A tryptophan on a helix, with acidic and basic side chains nearby, marks this site on the WYL domain protein from Bacillales. The binder is a nanobody, numbered sequentially along its chain rather than by an antibody scheme. All structures here are computed, as is every verdict on whether binding rises, falls or holds; nothing is measured.

Target: MEATGTSRAEVRVNETPRTPLVLKIEPTGAYRIVDEFKEEDISKQEDGSFRVTSDMPSGEWLYQYLLSYGDLLEVIEPVSVRLEMRNRTTKMAEKYFR

Starting nanobody: QVQLVESGGGLVQAGDSLRLSCAASGRTSSLKGMAWFRQAPGKEREFVAAIDARRGLPYYADSVRGRFTISKDNAKNTVNLRMNSLKSEDTAIYYCAAAERFYPGEILDTEFYDYWGQGTQVTVSS

Modelled complex:
């Protein structure tokens, strides 16, 4: 059954906007990325870090997920997500400088 | 082969709380993620919350963040959804879902989940 509600009201109801991400993950994060990303989306780099690509849903939960990696993850692209991560991590760091 | 059975639905007033439970049975050790979806009359099934079974990390739709809490009880093989400050907009059939993998980029997609329960009705009257 197509579960779309009224045909006119909301065609994309279950689709959250997606953001294509490029992530850099430190070697110590490898144990986690093999479970959370498809193998074809993970590339080991010459410095031992991992480049991960993923088209992830946008929203507050995205930042909760990215921050769950602590300092093992860096958002390379897009710039908008990278800047928001900078904003949030700056606020976090400020709590510890007093 | 996993079976999921939801419980805890019912009729409540706006502002009330409810707790839904989803009991998993069968080959549950293969499950890496569990989630709740809901479907209001005339609408598509929409994501509510998910939990990474290994790390216990929860994820929420923006519409329920701060009001709903997903949690997992490993001893009972159950996933719970505590729903506080219920609104009429929360009226729906709530479905439990489970997957043998947990790819955060795909948790909102109903096709990602391998197993589904039959649903439990939640009705919030004003």
């Amino acid at each position: 059954m197509e579960a779309t509600g009224t045909s006119r009201a909301e065609v994309r109801v279950n689709e959250t906007p997606r953001t294509p991400l490029v992530l850099k993950i430190e070697p110590t994060g490898a144990y986690r990325i093999v479970d959370e990303f498809k193998e074809e989306d993970i590339s080991k780099q010459e410095d031992g870090s991992f480049r991960v690509t993923s088209d992830m849903p946008s929203g507050e939960w995205l930042y909760q997920y990215l921050l769950s990696y602590g300092d093992l993850l860096e958002v390379i692209e897009p710039v908008s997500v990278r800047l928001e991560m900078r904003n949030r991590t700056t606020k976090m760091a400020e709590k510890y400088f007093r | 082969q996993v079976q999921l059975v939801e419980s805890g639905g019912g009729l409540v007033q706006a502002g009330d709380s409810l707790r839904l439970s989803c009991a998993a049975s069968g080959r549950t050790s293969s499950l890496k993620g569990m989630a709740w979806f809901r479907q209001a009359p005339g609408k598509e099934r929409e994501f509510v919350a998910a939990i990474d079974a290994r790390r216990g990390l929860p994820y929420y739709a923006d519409s329920v963040r701060g009001r709903f809490t997903i949690s997992k009880d490993n001893a009972k093989n159950t996933v719970n959804l505590r729903m506080n400050s219920l609104k009429s907009e929360d009226t729906a059939i709530y479905y439990c879902a489970a997957a043998e993998r947990f790819y955060p980029g795909e948790i909102l997609d109903t096709e990602f989940y391998d197993y589904w329960g039959q649903g439990t009705q939640v009705t919030v009257s004003s």

Each mutant is made from the best design so far, the baseline, and compared with it. Mutations are always in the binder and come in pairs, so neither partner can take sole credit or blame.

Problem: Y to M at position 103 accompanies L to G at 108, both in CDR3. Y103 rests against target E36, F37 and K38, and L108 against target T16 and P57. What happens?

Solution: The pair is predicted to weaken binding, and no reliable complex emerges. Glycine probably leaves the T16 and P57 patch uncovered.

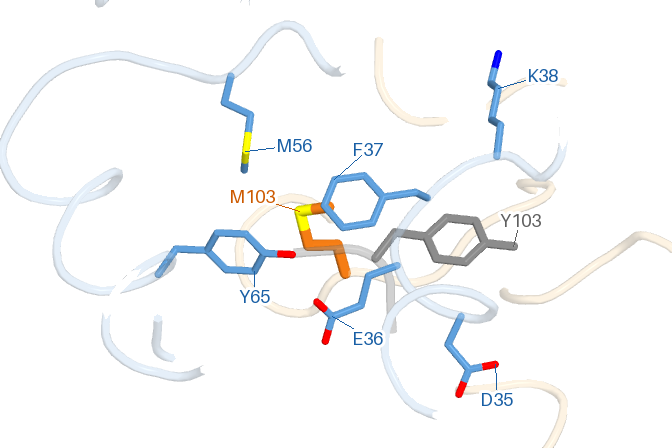
Y to M at position 103 near target E36, F37 and K38, with the old side chain gray, the new one orange and the target blue. In every panel, a dashed line is a polar contact in that particular model; a bond that most other predictions lack is treated as absent in the text.

Problem: What about L to I at position 57 with Y to H at 103? L57, in CDR2, grazes target R32 and S68, while Y103 meets target E36, F37 and K38.

Solution: The calculation disfavors this mutant and cannot place it confidently. Histidine may fill the tyrosine's space poorly, or isoleucine's branching may disturb CDR2.

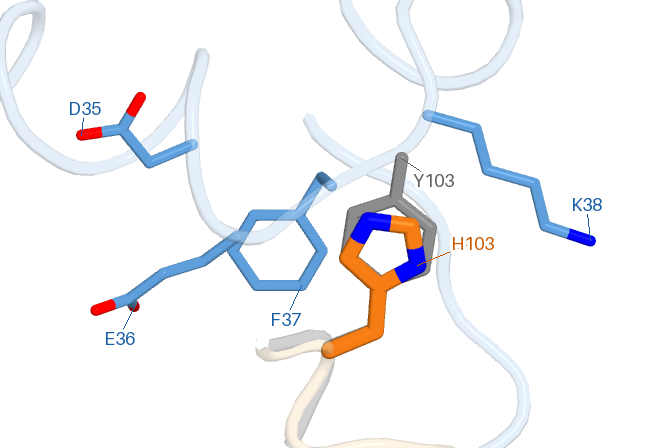
Y to H at position 103 near target D35, E36, F37 and K38.

Problem: In CDR3, F to S at position 102 joins P to K at 104. F102 brushes target D35 and E36, and P104 nestles against target E36, W61 and Y65. Help or harm?

Solution: These mutations are expected to hurt, and the binding arrangement becomes uncertain. Proline likely both braces the loop and fits the aromatic surface, jobs ill suited to a flexible, charged lysine.

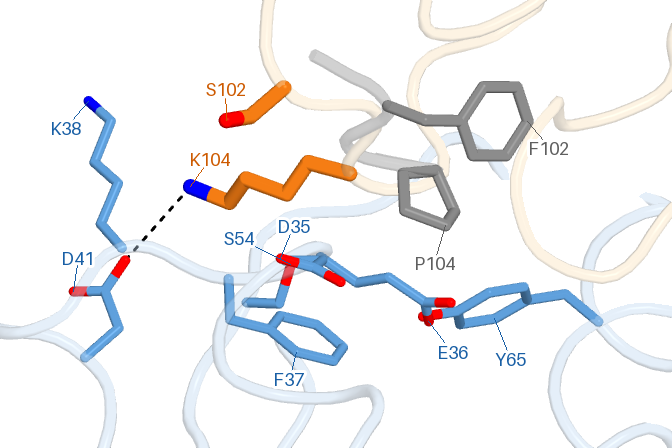
P to K at position 104 and F to S at 102, near target E36, F37 and Y65.

Problem: Take L to F at position 108 and F to H at 112, both in CDR3. L108 covers target T16 and P57, whereas F112 has no lasting contact. What follows?

Solution: Binding is predicted to strengthen greatly, and this becomes the baseline. F108 keeps both contacts and reaches target W61, while binder framework residue D62 gains a hydrogen bond to the backbone of target E60. H112 stays clear of the target, so the larger nonpolar face at 108 is the likelier cause.

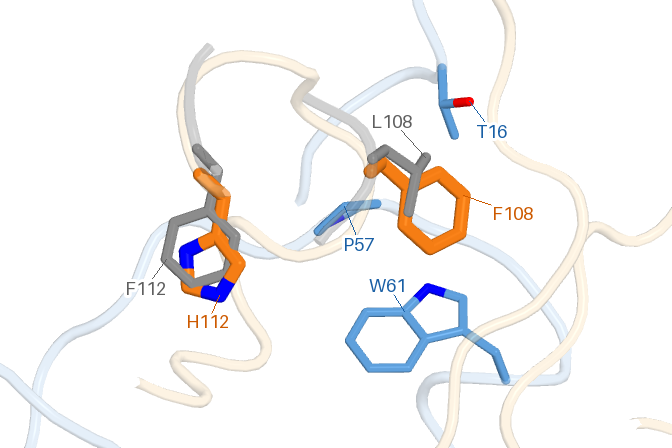
L to F at position 108 and F to H at 112, with target T16, P57 and W61.

Problem: How does Y to F at position 59 fare with F to Y at 102? Y59, in CDR2, lies against target W61 and Y65, and F102 skims target D35 and E36.

Solution: The pair is strongly disfavored by the calculation. Both rings keep their neighbors, but the binder shifts, P104 losing target W61 and F108 losing target T16. The contacts do not explain why removing one hydroxyl and adding another costs so much.

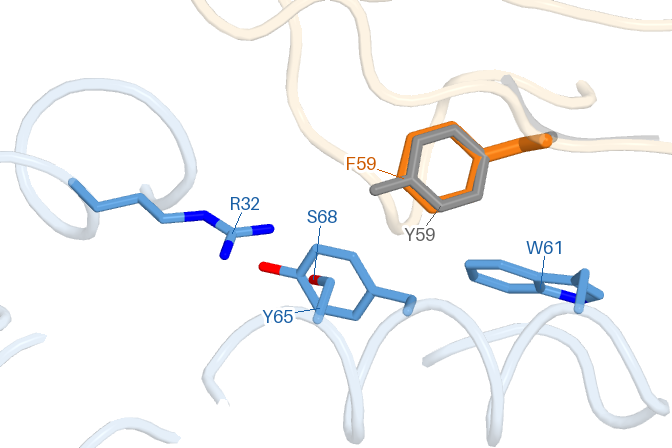
Y to F at position 59 near target R32, W61, Y65 and S68.

Problem: Consider R to S at position 55 with F to R at 102. R55, in CDR2, forms a salt bridge with target E36 and leans on the like-charged target R32. F102 lightly meets target D35 and E36. What is the effect?

Solution: This is expected to hurt badly, and no dependable complex is found. Serine cannot form the salt bridge, and an arginine at 102 apparently does not compensate.

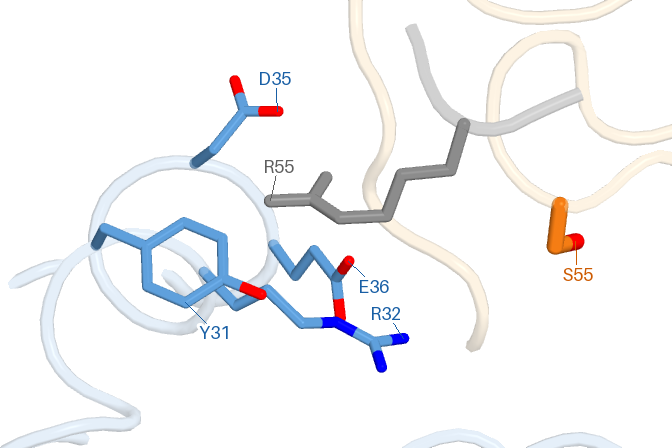
R to S at position 55 near target R32, D35 and E36.

Problem: Y to W at position 59 comes with F to N at 108. Both original rings touch target W61, with Y59 also meeting target Y65 and F108 target T16 and P57. How does binding respond?

Solution: It is predicted to weaken sharply, with no trustworthy placement. Small, polar asparagine probably suits the nonpolar patch poorly, and tryptophan may be too bulky at 59.

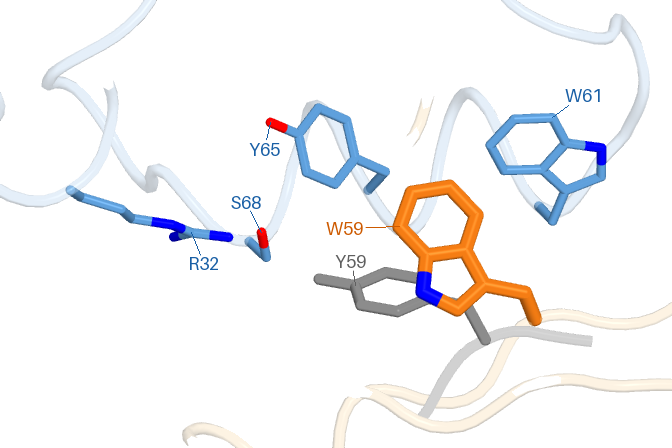
Y to W at position 59 near target W61 and Y65.

Problem: What of R to Y at position 55 with Y to E at 59? R55 contacts target R32 and E36, and Y59 contacts target W61 and Y65.

Solution: The calculation heavily disfavors the mutant and leaves its position unresolved. Losing a salt bridge while bringing a charge to an aromatic surface is a plausible double cost.

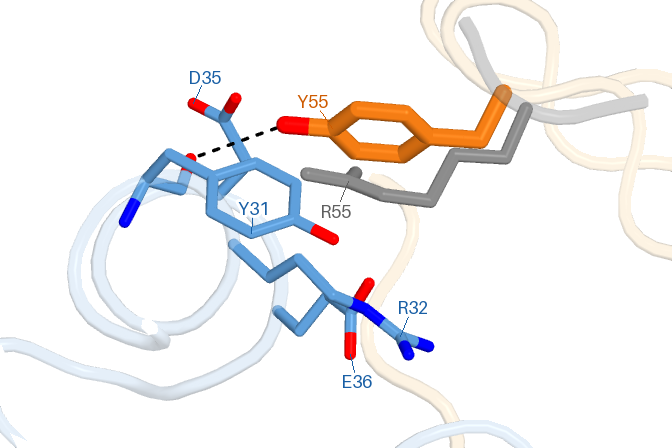
R to Y at position 55 near target R32, D35 and E36.

Problem: In CDR2, R to T at position 54 joins P to D at 58. R54 makes a salt bridge with target D35, and P58 just reaches target Q64. What results?

Solution: Binding is predicted to weaken greatly, and the model settles on no convincing complex. Threonine cannot keep the bridge, but the damage may instead come from losing a proline that shapes the loop.

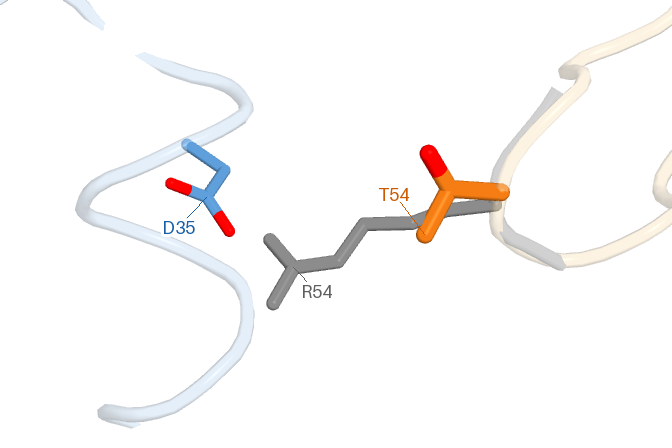
R to T at position 54 beside target D35.

Problem: Pair Y to E at position 103 with D to S at 109 in CDR3. Y103 adjoins target E36, F37 and K38, and D109 forms a salt bridge with target R18. Better or worse?

Solution: The pair is expected to hurt severely, with no credible docking. Glutamate is probably repelled by target D35 and E36, while serine gives up the charge pairing with R18.

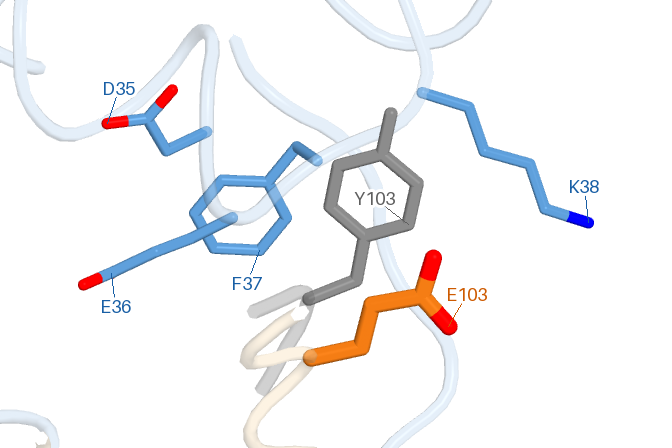
Y to E at position 103 near target D35, E36 and K38.

Problem: A to L at position 53 in CDR2 accompanies I to L at 107 in CDR3. A53 has no persistent target contact, and I107 sits against target W61. What is the verdict?

Solution: The calculation favors this mutant, which becomes the baseline. L107 still touches W61, and L53 stays off the target. Leucine may fit the ring better, but the contacts reveal no cause.

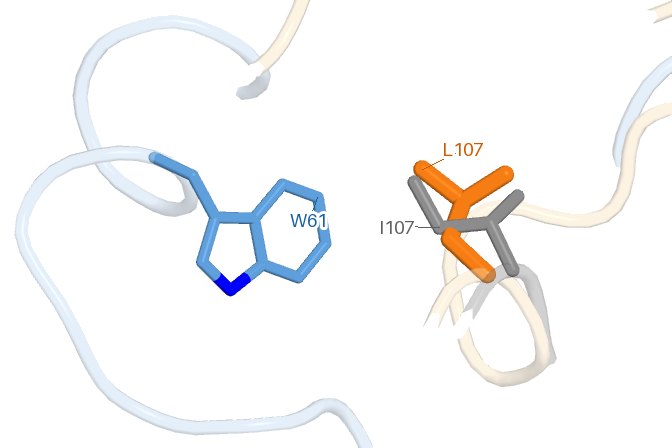
I to L at position 107 beside target W61.

Problem: What if R to T at position 54 is combined with Y to R at 103? R54 pairs with target D35, and Y103 lies along target E36, F37 and K38.

Solution: This is predicted to strengthen binding, and both mutations enter the baseline. T54 has no stable contact, R103 touches only E36, and binder R55 loses a salt bridge to D35. Binder F102, however, now presses against target E36 and Y65. Arginine plausibly suits this acidic neighborhood. The bridge from 54 is dispensable here, which casts suspicion on aspartate at 58 in the earlier mutant.

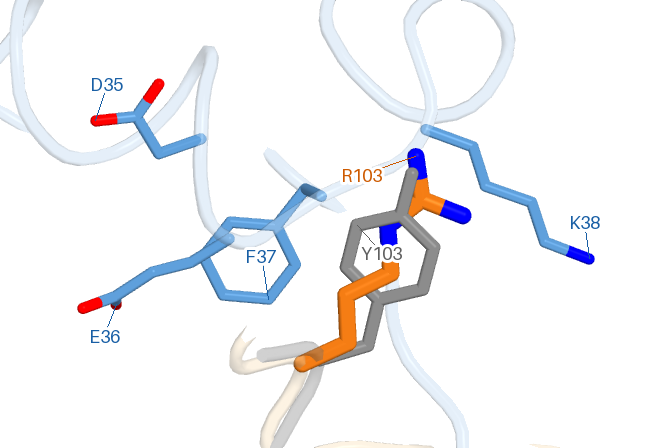
Y to R at position 103 near target D35, E36, F37 and K38.

Problem: M to V at position 34 in CDR1 joins D to N at 52 in CDR2. M34 has no regular target contact, and D52 sits near the like-charged target E36. What changes?

Solution: Binding is predicted to stay about the same, so the baseline stands. N52 hydrogen-bonds to E36, binder R103 reaches target K38, and V34 remains out of contact. Relieving the repulsion may be worth little, or valine may offset it.

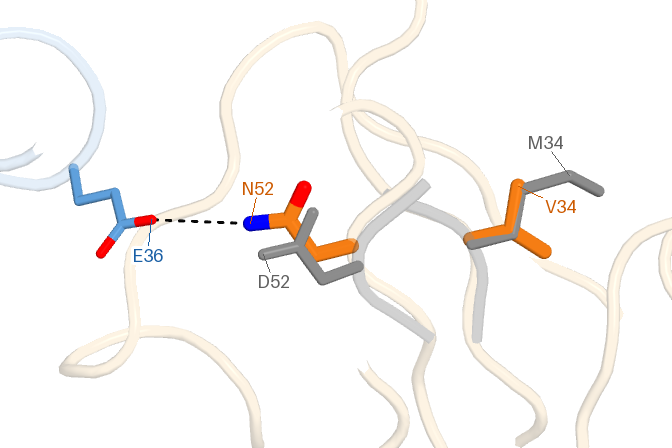
D to N at position 52 and M to V at 34, with target E36.

Problem: How does Y to L at position 59 do with F to Y at 108? Y59 now touches target W61, Q64 and Y65, and F108 touches target T16, P57 and W61.

Solution: The pair is expected to hurt. The binder moves, with L59 meeting target P57 and W61, and Y108 trading W61 for target R18. Binder L57 takes up Y59's former partners, but binder D62 loses its hydrogen bond and R55 leaves target R32. The original rings probably seat the binder better.

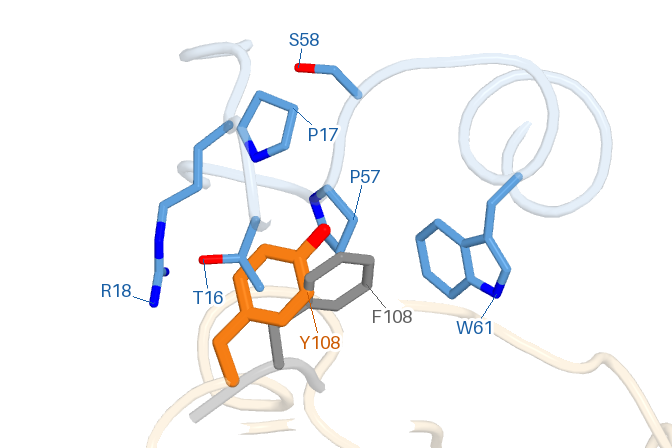
F to Y at position 108 near target T16, R18, P57 and W61.

Problem: Combine Y to W at position 59 with F to M at 108. Y59 rests on target W61, Q64 and Y65, and F108 on target T16, P57 and W61. What is the outcome?

Solution: The calculation strongly disfavors it. W59 spreads across target M56, P57, W61, L62 and Y65, but M108 swaps W61 for target R18, and binder D62 and R65 both lose target E60. Broader contact at 59 seems not to repay these losses.

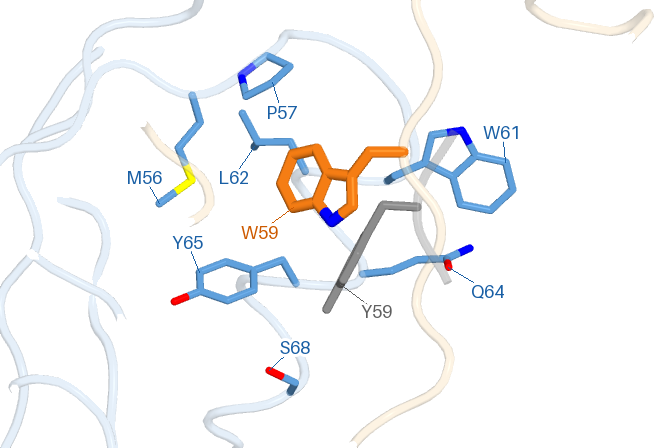
Y to W at position 59 near target M56, P57, W61, L62 and Y65.

Problem: L to F at position 57 comes with F to S at 102. L57 grazes target S68, and F102 lies against target E36 and Y65. Help or harm?

Solution: Binding is predicted to weaken greatly. F57 only brushes target Q64, and S102 only skims target D35 and E36. Binder Y59 loses Q64, and P104 loses target F37 and M56. The ring at 102 may support the neighboring loop's fit.

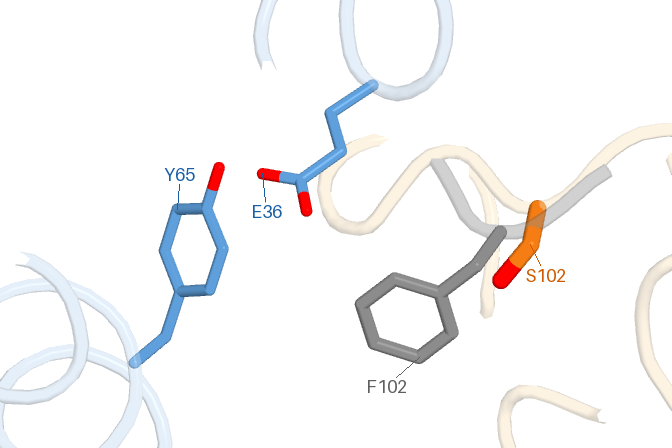
F to S at position 102 near target E36 and Y65.

The best design carries L53, T54, R103, L107, F108 and H112. Its modelled interface is confident, and it is predicted to bind far better than the start.

Final nanobody: QVQLVESGGGLVQAGDSLRLSCAASGRTSSLKGMAWFRQAPGKEREFVAAIDLTRGLPYYADSVRGRFTISKDNAKNTVNLRMNSLKSEDTAIYYCAAAERFRPGELFDTEHYDYWGQGTQVTVSS

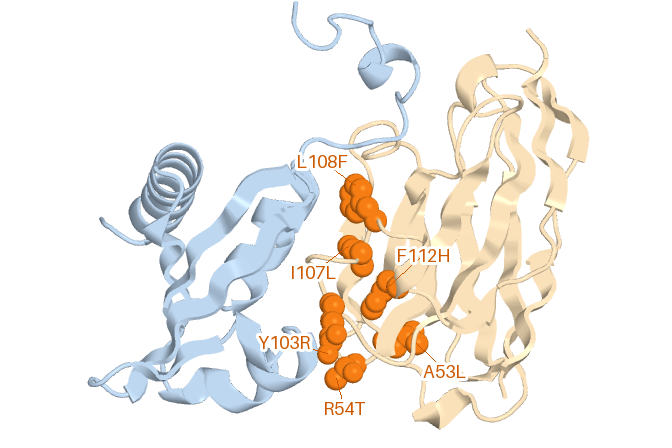
The final complex, with the target pale blue, the binder pale orange and side chains that differ from the start as orange spheres.

The predictions favor surrounding target W61 with well-fitted nonpolar or aromatic binder side chains: tyrosine at 59, proline at 104, leucine at 107 and phenylalanine at 108, with another phenylalanine at 102 against target Y65. Around this core they favor binder arginines at 55 and 103 near target E36. The best design also retains salt bridges from binder E106 to target K38 and binder D109 to target R18, plus hydrogen bonds from the binder's G105 backbone to R18 and from its D62 to the target's E60 backbone.

Although every mutation had a partner, the predictions argue against replacing binder Y59, F102 or F108, even with similar rings. They also discourage removing R55, an acid at 103, and charged substitutes for the binder's prolines at 58 and 104.